The surface covered by this binder, a nanobody, lay across the helices and neighboring strands of a PqqD family protein from the Bacteroidota/Chlorobiota group.

Here is the target: MMMRQFEVPGYAAVSDTGFVFLGNTGETFNMNELAKEIYEQFKLHKNTDDIFNYVLENYEVDRQTFERDFDDFINRLLSFGLVKEL

And here is the starting nanobody: QVKLQQSGGGLVQPGGSLRLSCAASESLISTNPVGWYRQAPGNQRELVATITVGGSTNYADSVKGRFTISRDNAKNTVYLQMNNLEPGDTAVYYCNLGASESITRFFSYWGQGTQVTVSS

The predicted pose of the binder on its target:
Amino acid sequence: MMMRQFEVPGYAAVSDTGFVFLGNTGETFNMNELAKEIYEQFKLHKNTDDIFNYVLENYEVDRQTFERDFDDFINRLLSFGLVKEL
Amino acid sequence: QVKLQQSGGGLVQPGGSLRLSCAASESLISTNPVGWYRQAPGNQRELVATITVGGSTNYADSVKGRFTISRDNAKNTVYLQMNNLEPGDTAVYYCNLGASESITRFFSYWGQGTQVTVSS
């Protein structure tokens, strides 16, 4: 995975339980526990390599599956306006 | 984009019954766990019932024996049959296309909500 950096904009509204309501589209969804952990690491300005290694060290996930799903997660966060790429 | 369309709520007297429906716009009900949640004014959303892909069910203690979750794969729909309703069951009920066993399924999706009111 290529190293990328993101920030969480101050206007992003994600609840402590991971619930999200997108006022522009009316979409509602929830982040699972791992999604919430990753999102907090973006708030701490961790890069994607740091996050990737953290997940592989602390969770039993298939590396190739996680790489694909993590990339998809990032793309969805970008499209929702929940992160900005630096 | 997954869309969950809910129906079947309304006003009922104590002891009455209602059946809630949650239809998915895609053929995902048969391949994903589904849950029903409820939220009364001023409260957090709470889990009511779940059904796994394999058909195993689980219920909150407050509704056991009164509520039944079921799935109709042909109609891509999940139901919540609610019997012997009590005023404490008054809430907005939400279906959720729920958490997968895969921890890398990062998002789950909610229906729009259905009001259930049990008059005291």

Numbering runs sequentially along each chain, with no antibody scheme. Every structure and effect here was computational: a prediction, rather than an experiment, decided each verdict. Each mutant was built on the best design up to that point and compared with it, so I'll call that design the baseline. The starting nanobody had no reliable predicted placement on the target.

The first mutant carried A99L, in the binder's CDR3 loop, and predicted binding improved. The nanobody now had a credible pose, yet the leucine made no consistent contact with the target. Perhaps it helped shape the loop, but the contacts don't explain the gain. A99L entered the baseline.

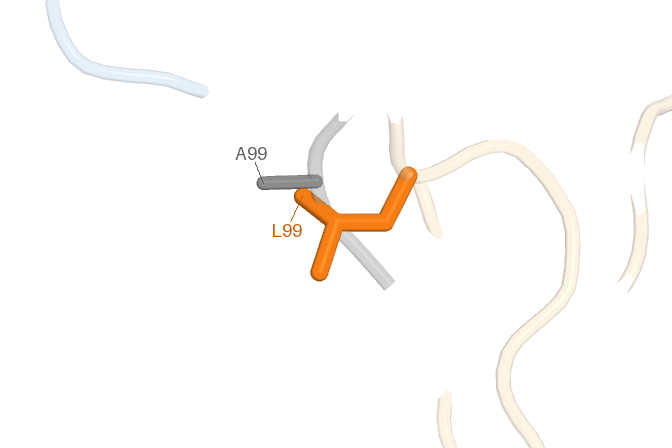
A99L is shown with the old side chain gray and the new one orange; target residues, blue in these close-ups, are too distant to appear here. The close-ups each come from a single predicted structure, whose polar contacts are dashed; some don't hold up in repeat predictions, and the text doesn't count them.

Next came I103W, which by the prediction probably impaired binding severely. The isoleucine had rested against the target's L34, Y59 and V61, with a backbone hydrogen bond to the target's N32. With tryptophan, no dependable pose emerged, so its broad ring may have been too bulky there.

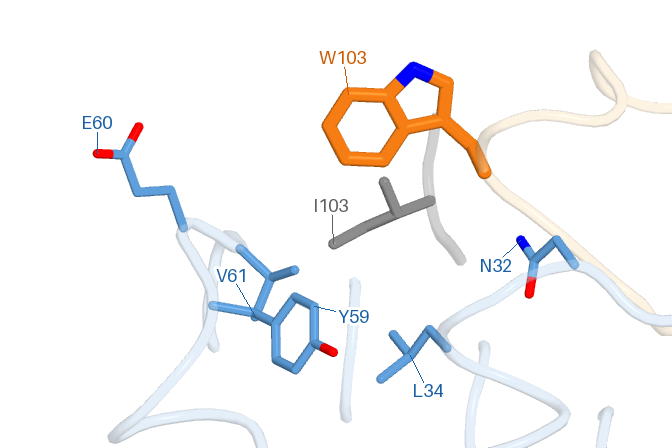
I103W is overlaid on the earlier pose, near target N32, L34, Y59 and V61.

Had F106R been adopted, the target would have been held far more weakly, according to the model. The phenylalanine had filled a largely hydrophobic pocket among the target's helices, lined by L34, A35, I38, F66, D69 and F73. Arginine brought charge to that greasy site, a likely reason the model could no longer place the binder.

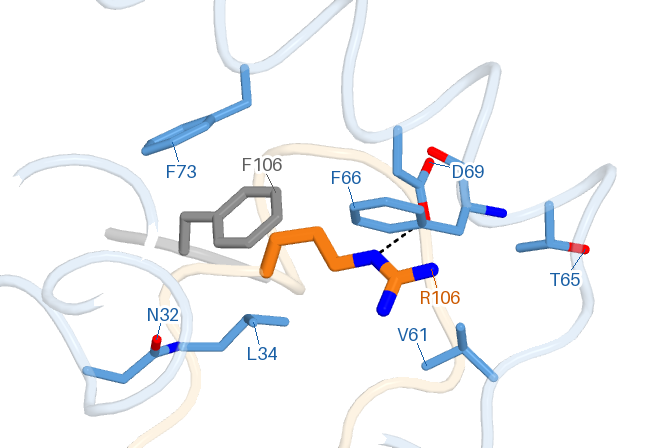
F106R is shown with target N32, L34, F66, D69 and F73.

In the presence of T104H, F106Q and S108L, predicted binding appeared greatly diminished. The binder's T104 had touched the target's F66 and hydrogen-bonded to D69, while its S108 had paired backbone to backbone with the target's N30. The pose became uncertain. Putting polar glutamine in place of the pocket's phenylalanine was a natural suspect, though the substitutions couldn't be separated.

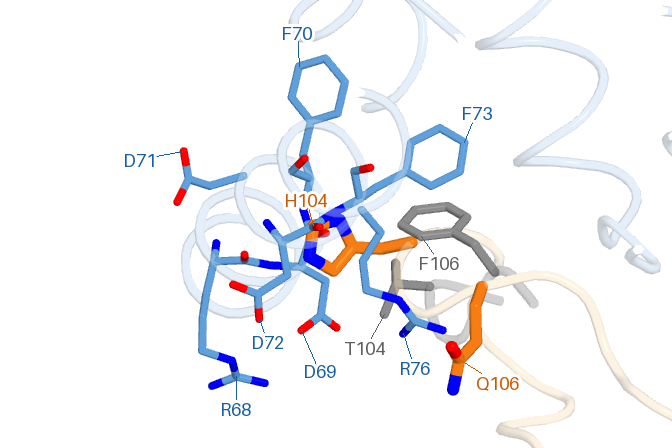
F106Q and T104H are overlaid on the earlier pose, near target D69, F70, F73 and R76.

After F106W, F107Y and Y109G, the modelled interface was plausibly much less stable. The binder's F107 had nestled among the target's F29, M31, F73, R76 and L77, and its Y109 had leaned on F29. Two rings grew and a third vanished, and no convincing pose remained. Crowding or lost packing could each have contributed.

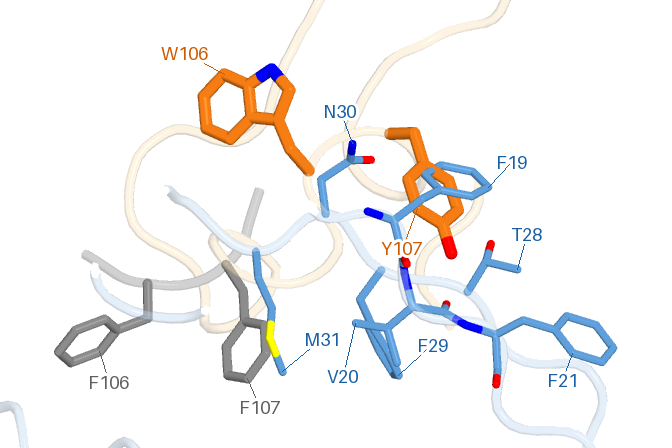
F106W and F107Y are overlaid on the earlier pose, near target F21, F29, N30 and M31.

The R105L mutant was predicted to bind far more tightly than the baseline. Arginine had offered only a backbone hydrogen bond to the target's N32. Now the pose shifted, and leucine settled against the target's L34, A35, I38, D69 and F73, taking over the pocket from the binder's F106. A compact, nonpolar side chain apparently suited that hollow.

The binder's I103 left its hydrophobic partners, but its L99 reached the target's F29 and F80, and its S102 hydrogen-bonded to D69. R105L joined the baseline.

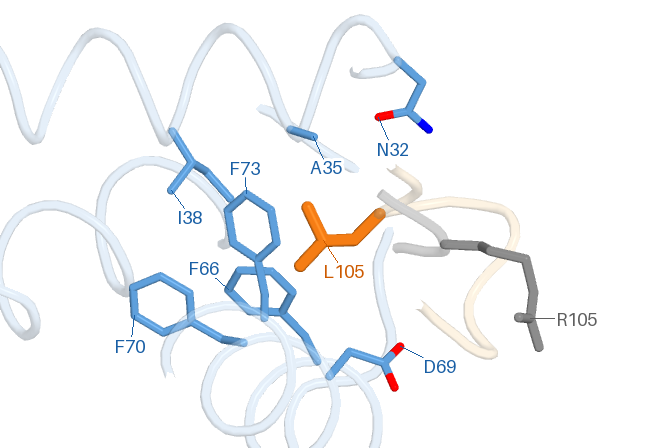
R105L is shown with target A35, I38, F66, D69 and F73.

As for F106P, computed binding suffered badly. By now F106 lay against the target's N32 and hydrogen-bonded to it through the backbone. Proline kept the touch but lost the bonds, as might be expected of a residue with no backbone NH. The binder's I103 also lost its bond to that asparagine, and new contacts with the target's T65, D69 and R76 evidently didn't compensate.

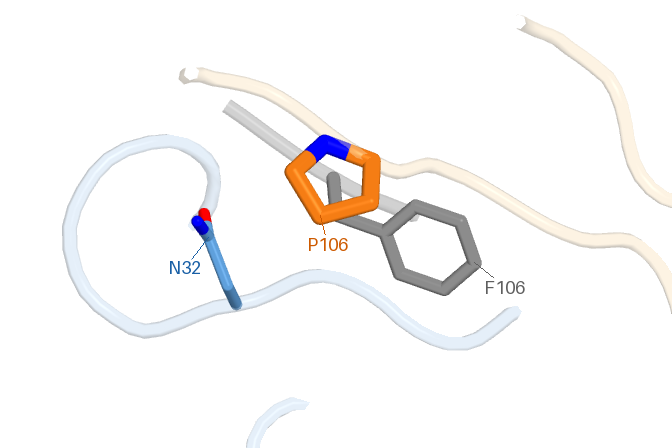
F106P is shown beside target N32.

L105Y probably weakened binding a great deal in the model. Tyrosine gave up leucine's pocket contacts and kept just a backbone bond to the target's N32, as arginine had. The pose slid toward its earlier arrangement: the binder's I103 returned to the target's L34 and Y59, and L99 left F29 and F80. The longer, hydroxyl-tipped ring presumably fitted the pocket poorly.

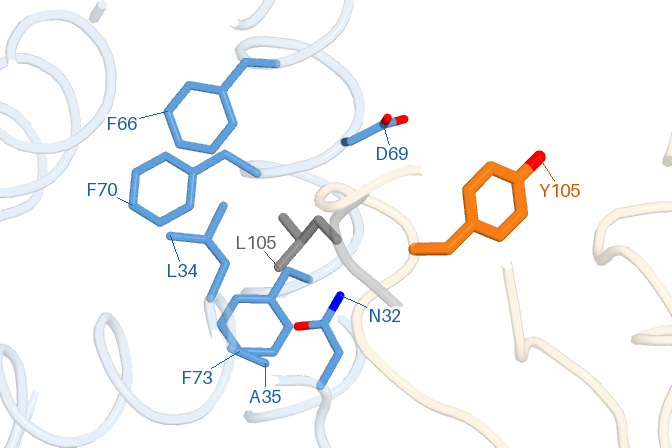
L105Y is shown with target N32, L34, A35, F66 and F73.

With Y109G adopted on its own, the predicted hold on the target would have been much weaker. The tyrosine had lain against the target's E27, F29 and F80 and hydrogen-bonded to E27, a good match for a ring with a polar tip. Glycine offered neither feature and may have loosened the loop too. No trustworthy pose was found.

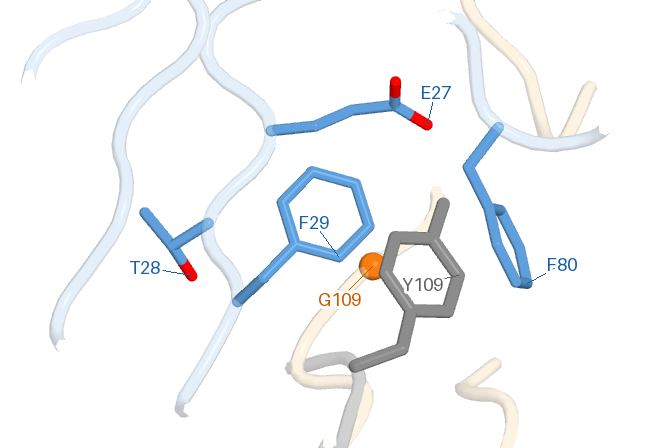
Y109G is shown with target E27, T28, F29 and F80.

With S100G, E101R and S108I present, binding appeared enhanced in the prediction. Neither S100 nor E101 had made steady contact. Now R101 lay along the target's R68, D69 and D72 and formed a salt bridge with D69. Reversing the charge beside those aspartates made chemical sense, despite the like charge of R68 nearby. G100 grazed the target's D72 and R76, and I108 kept the backbone pairing with N30.

Elsewhere, the binder's V2 met the target's E27, its L28 met F80, and its own N32, in CDR1, hydrogen-bonded to R76, while L99 slipped off F29. No single substitution could be credited, and all three went into the baseline.

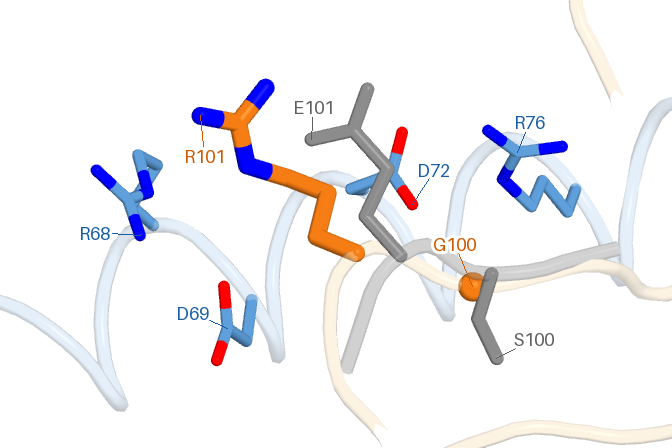
E101R and S100G are shown with target R68, D69, D72 and R76.

The computed interface after L99P, F106L and I108S was plausibly far less stable. The binder's L99 had touched the target's F80, while F106 and I108 had made backbone bonds to its N32 and N30. The model lost the pose. Serine had supported the same pairing earlier, so proline's rigidity or the missing ring seemed likelier causes, though neither was isolated.

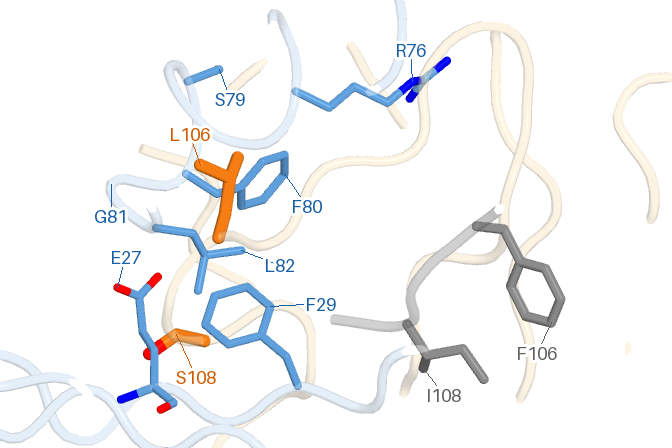
F106L and I108S are overlaid on the earlier pose, near target E27, F29, R76 and F80.

The mutant combining R101Y, L105I and Y109E was expected to bind much less tightly than the baseline. It removed the salt bridge to the target's D69, reshaped the pocket residue, and put an acid where tyrosine had bonded to the target's acidic E27. Any of these might explain why no clear placement survived.

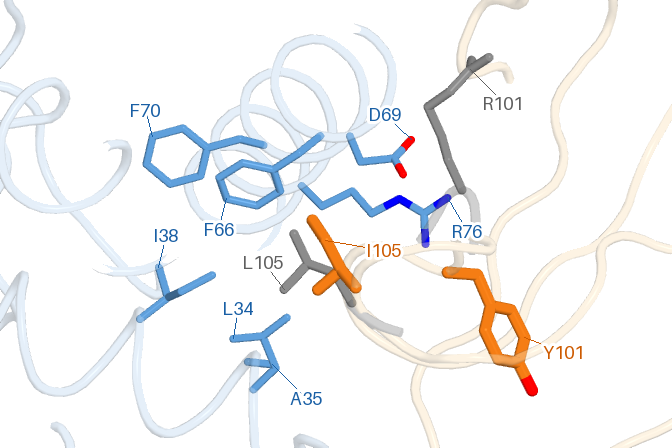
L105I and R101Y are shown with target L34, I38, F66, D69 and R76.

When it came to G100S, S102T and L105N, predicted binding fell sharply. The binder's G100 and S102 had only brushed the target, around D72, R76 and D69, whereas L105 had occupied the pocket. The pose was left unresolved. Asparagine is roughly leucine's size but polar, which made it the likeliest, though unproven, culprit.

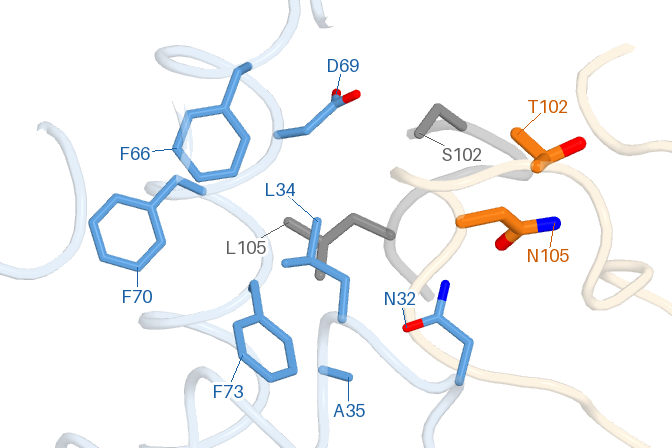
L105N and S102T are shown with target L34, A35, D69 and F73.

G100N, S102N and T104S together probably did severe damage to modelled binding. The two asparagines added bulk at points of glancing contact, and serine replaced a threonine whose backbone had bonded to the target's N32. The binder could not be placed with confidence, and the lost contacts didn't single out a cause.

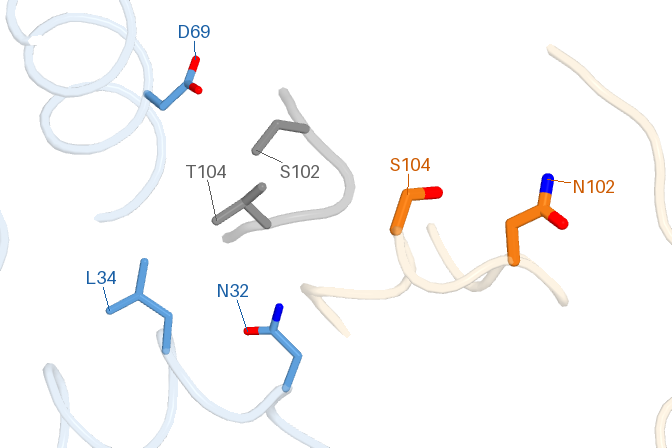
T104S and S102N are overlaid on the earlier pose, near target N32, L34 and D69.

Had T104S alone been adopted, the computed grip would have been far weaker, again without a settled pose. Serine could in principle make the same backbone bond to the target's N32, so the contacts offered no explanation. Threonine's extra methyl group may have helped hold the loop in shape.

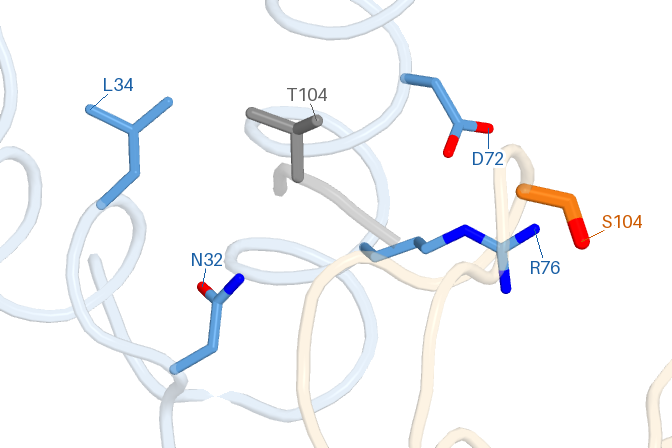
T104S is overlaid on the earlier pose, near target N32, L34, D72 and R76.

In the presence of N32D, in the binder's CDR1, predicted binding appeared much diminished. The asparagine had hydrogen-bonded to the target's R76. Aspartate might have formed a salt bridge there, yet no reliable pose emerged. Perhaps the target's nearby acids repelled it, or the loops needed the amide; the contacts couldn't say.

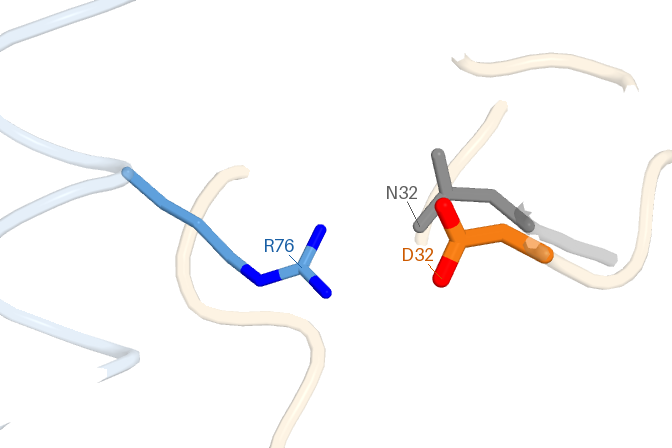
The binder's N32D is overlaid on the earlier pose, beside target R76.

After F107P, the predicted interface was plausibly much less stable. The phenylalanine had sat among the target's F29, M31, F73, R76, L77 and L82, where strand met helix. Proline was probably too small to fill that mostly nonpolar space, and it constrained the backbone between two hydrogen-bonding neighbors. The placement became doubtful.

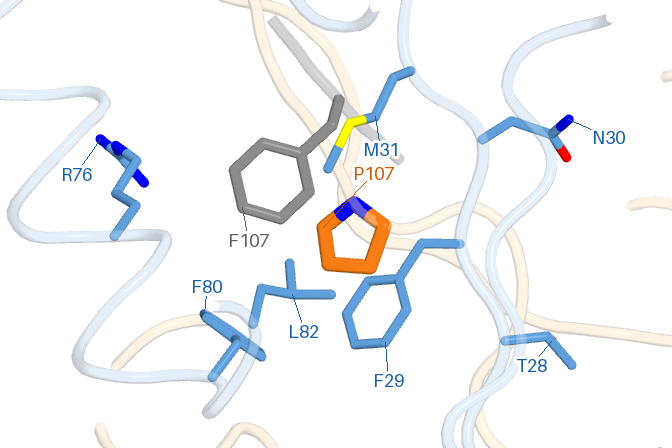
F107P is overlaid on the earlier pose, near target F29, M31, R76 and L82.

The mutant with L99E, L105F and F106H was predicted to bind far less tightly than the baseline. F105 did enter the pocket, even reaching the target's F66 and F70, and H106 kept the backbone pairing with the target's N32. But the pose shifted, E99 lacked leucine's contact with F80, and the binder's N32 and R101 let go of the target's R76 and R68, respectively. Whichever substitution was responsible, wider pocket contact didn't ensure a better design.

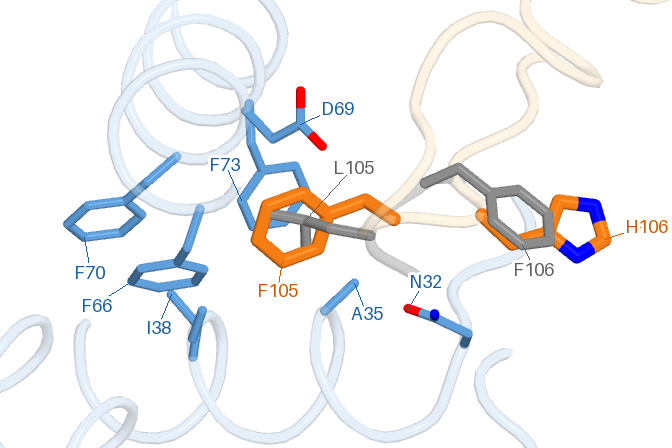
L105F and F106H are shown with target N32, I38, F66, F70 and F73.

On the matter of L105I by itself, computed binding suffered greatly. Leucine's contacts with the target's L34, A35, I38, D69 and F73 gave way to no dependable pose. Isoleucine is equally large and about as hydrophobic, but it branches closer to the backbone, which suggested that shape mattered here too.

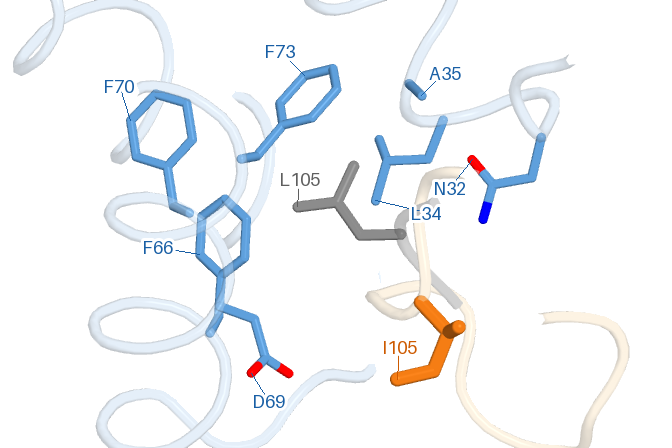
L105I is shown with target L34, A35, F66, D69 and F73.

The best design overall therefore carried A99L, S100G, E101R, R105L and S108I. It had a confident modelled interface and was predicted to bind far better than the start.

Its sequence was: QVKLQQSGGGLVQPGGSLRLSCAASESLISTNPVGWYRQAPGNQRELVATITVGGSTNYADSVKGRFTISRDNAKNTVYLQMNNLEPGDTAVYYCNLGLGRSITLFFIYWGQGTQVTVSS

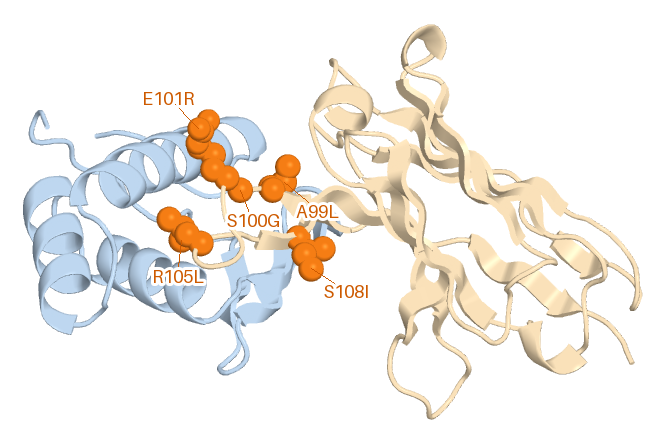
The final complex is shown with the target pale blue, the binder pale orange and the substituted side chains as orange spheres.

So what did this target want? The predictions favored a CDR3 with two hydrophobic anchors: leucine at 105, in the pocket formed by the target's L34, A35, I38 and F73, and phenylalanine at 107, against F29, M31 and L77. They also favored backbone hydrogen bonds along the target's strand, from the binder's 103, 104 and 106 to N32, from 108 to N30, and from W110 to T28.

Around that core, the preferred design had tyrosine at 109 for the target's E27 and F29, leucine at 99 near F80, and a neutral asparagine at binder position 32 for R76. Arginine at 101 complemented the target's D69, though its benefit was only seen alongside other substitutions.

The predictions disfavored proline at 106 or 107, glycine at 109, aspartate at 32, and polar, aromatic or beta-branched replacements for L105. Even T104S and L105I fared badly, so in these models a chemically similar side chain was no guarantee of a similar fit.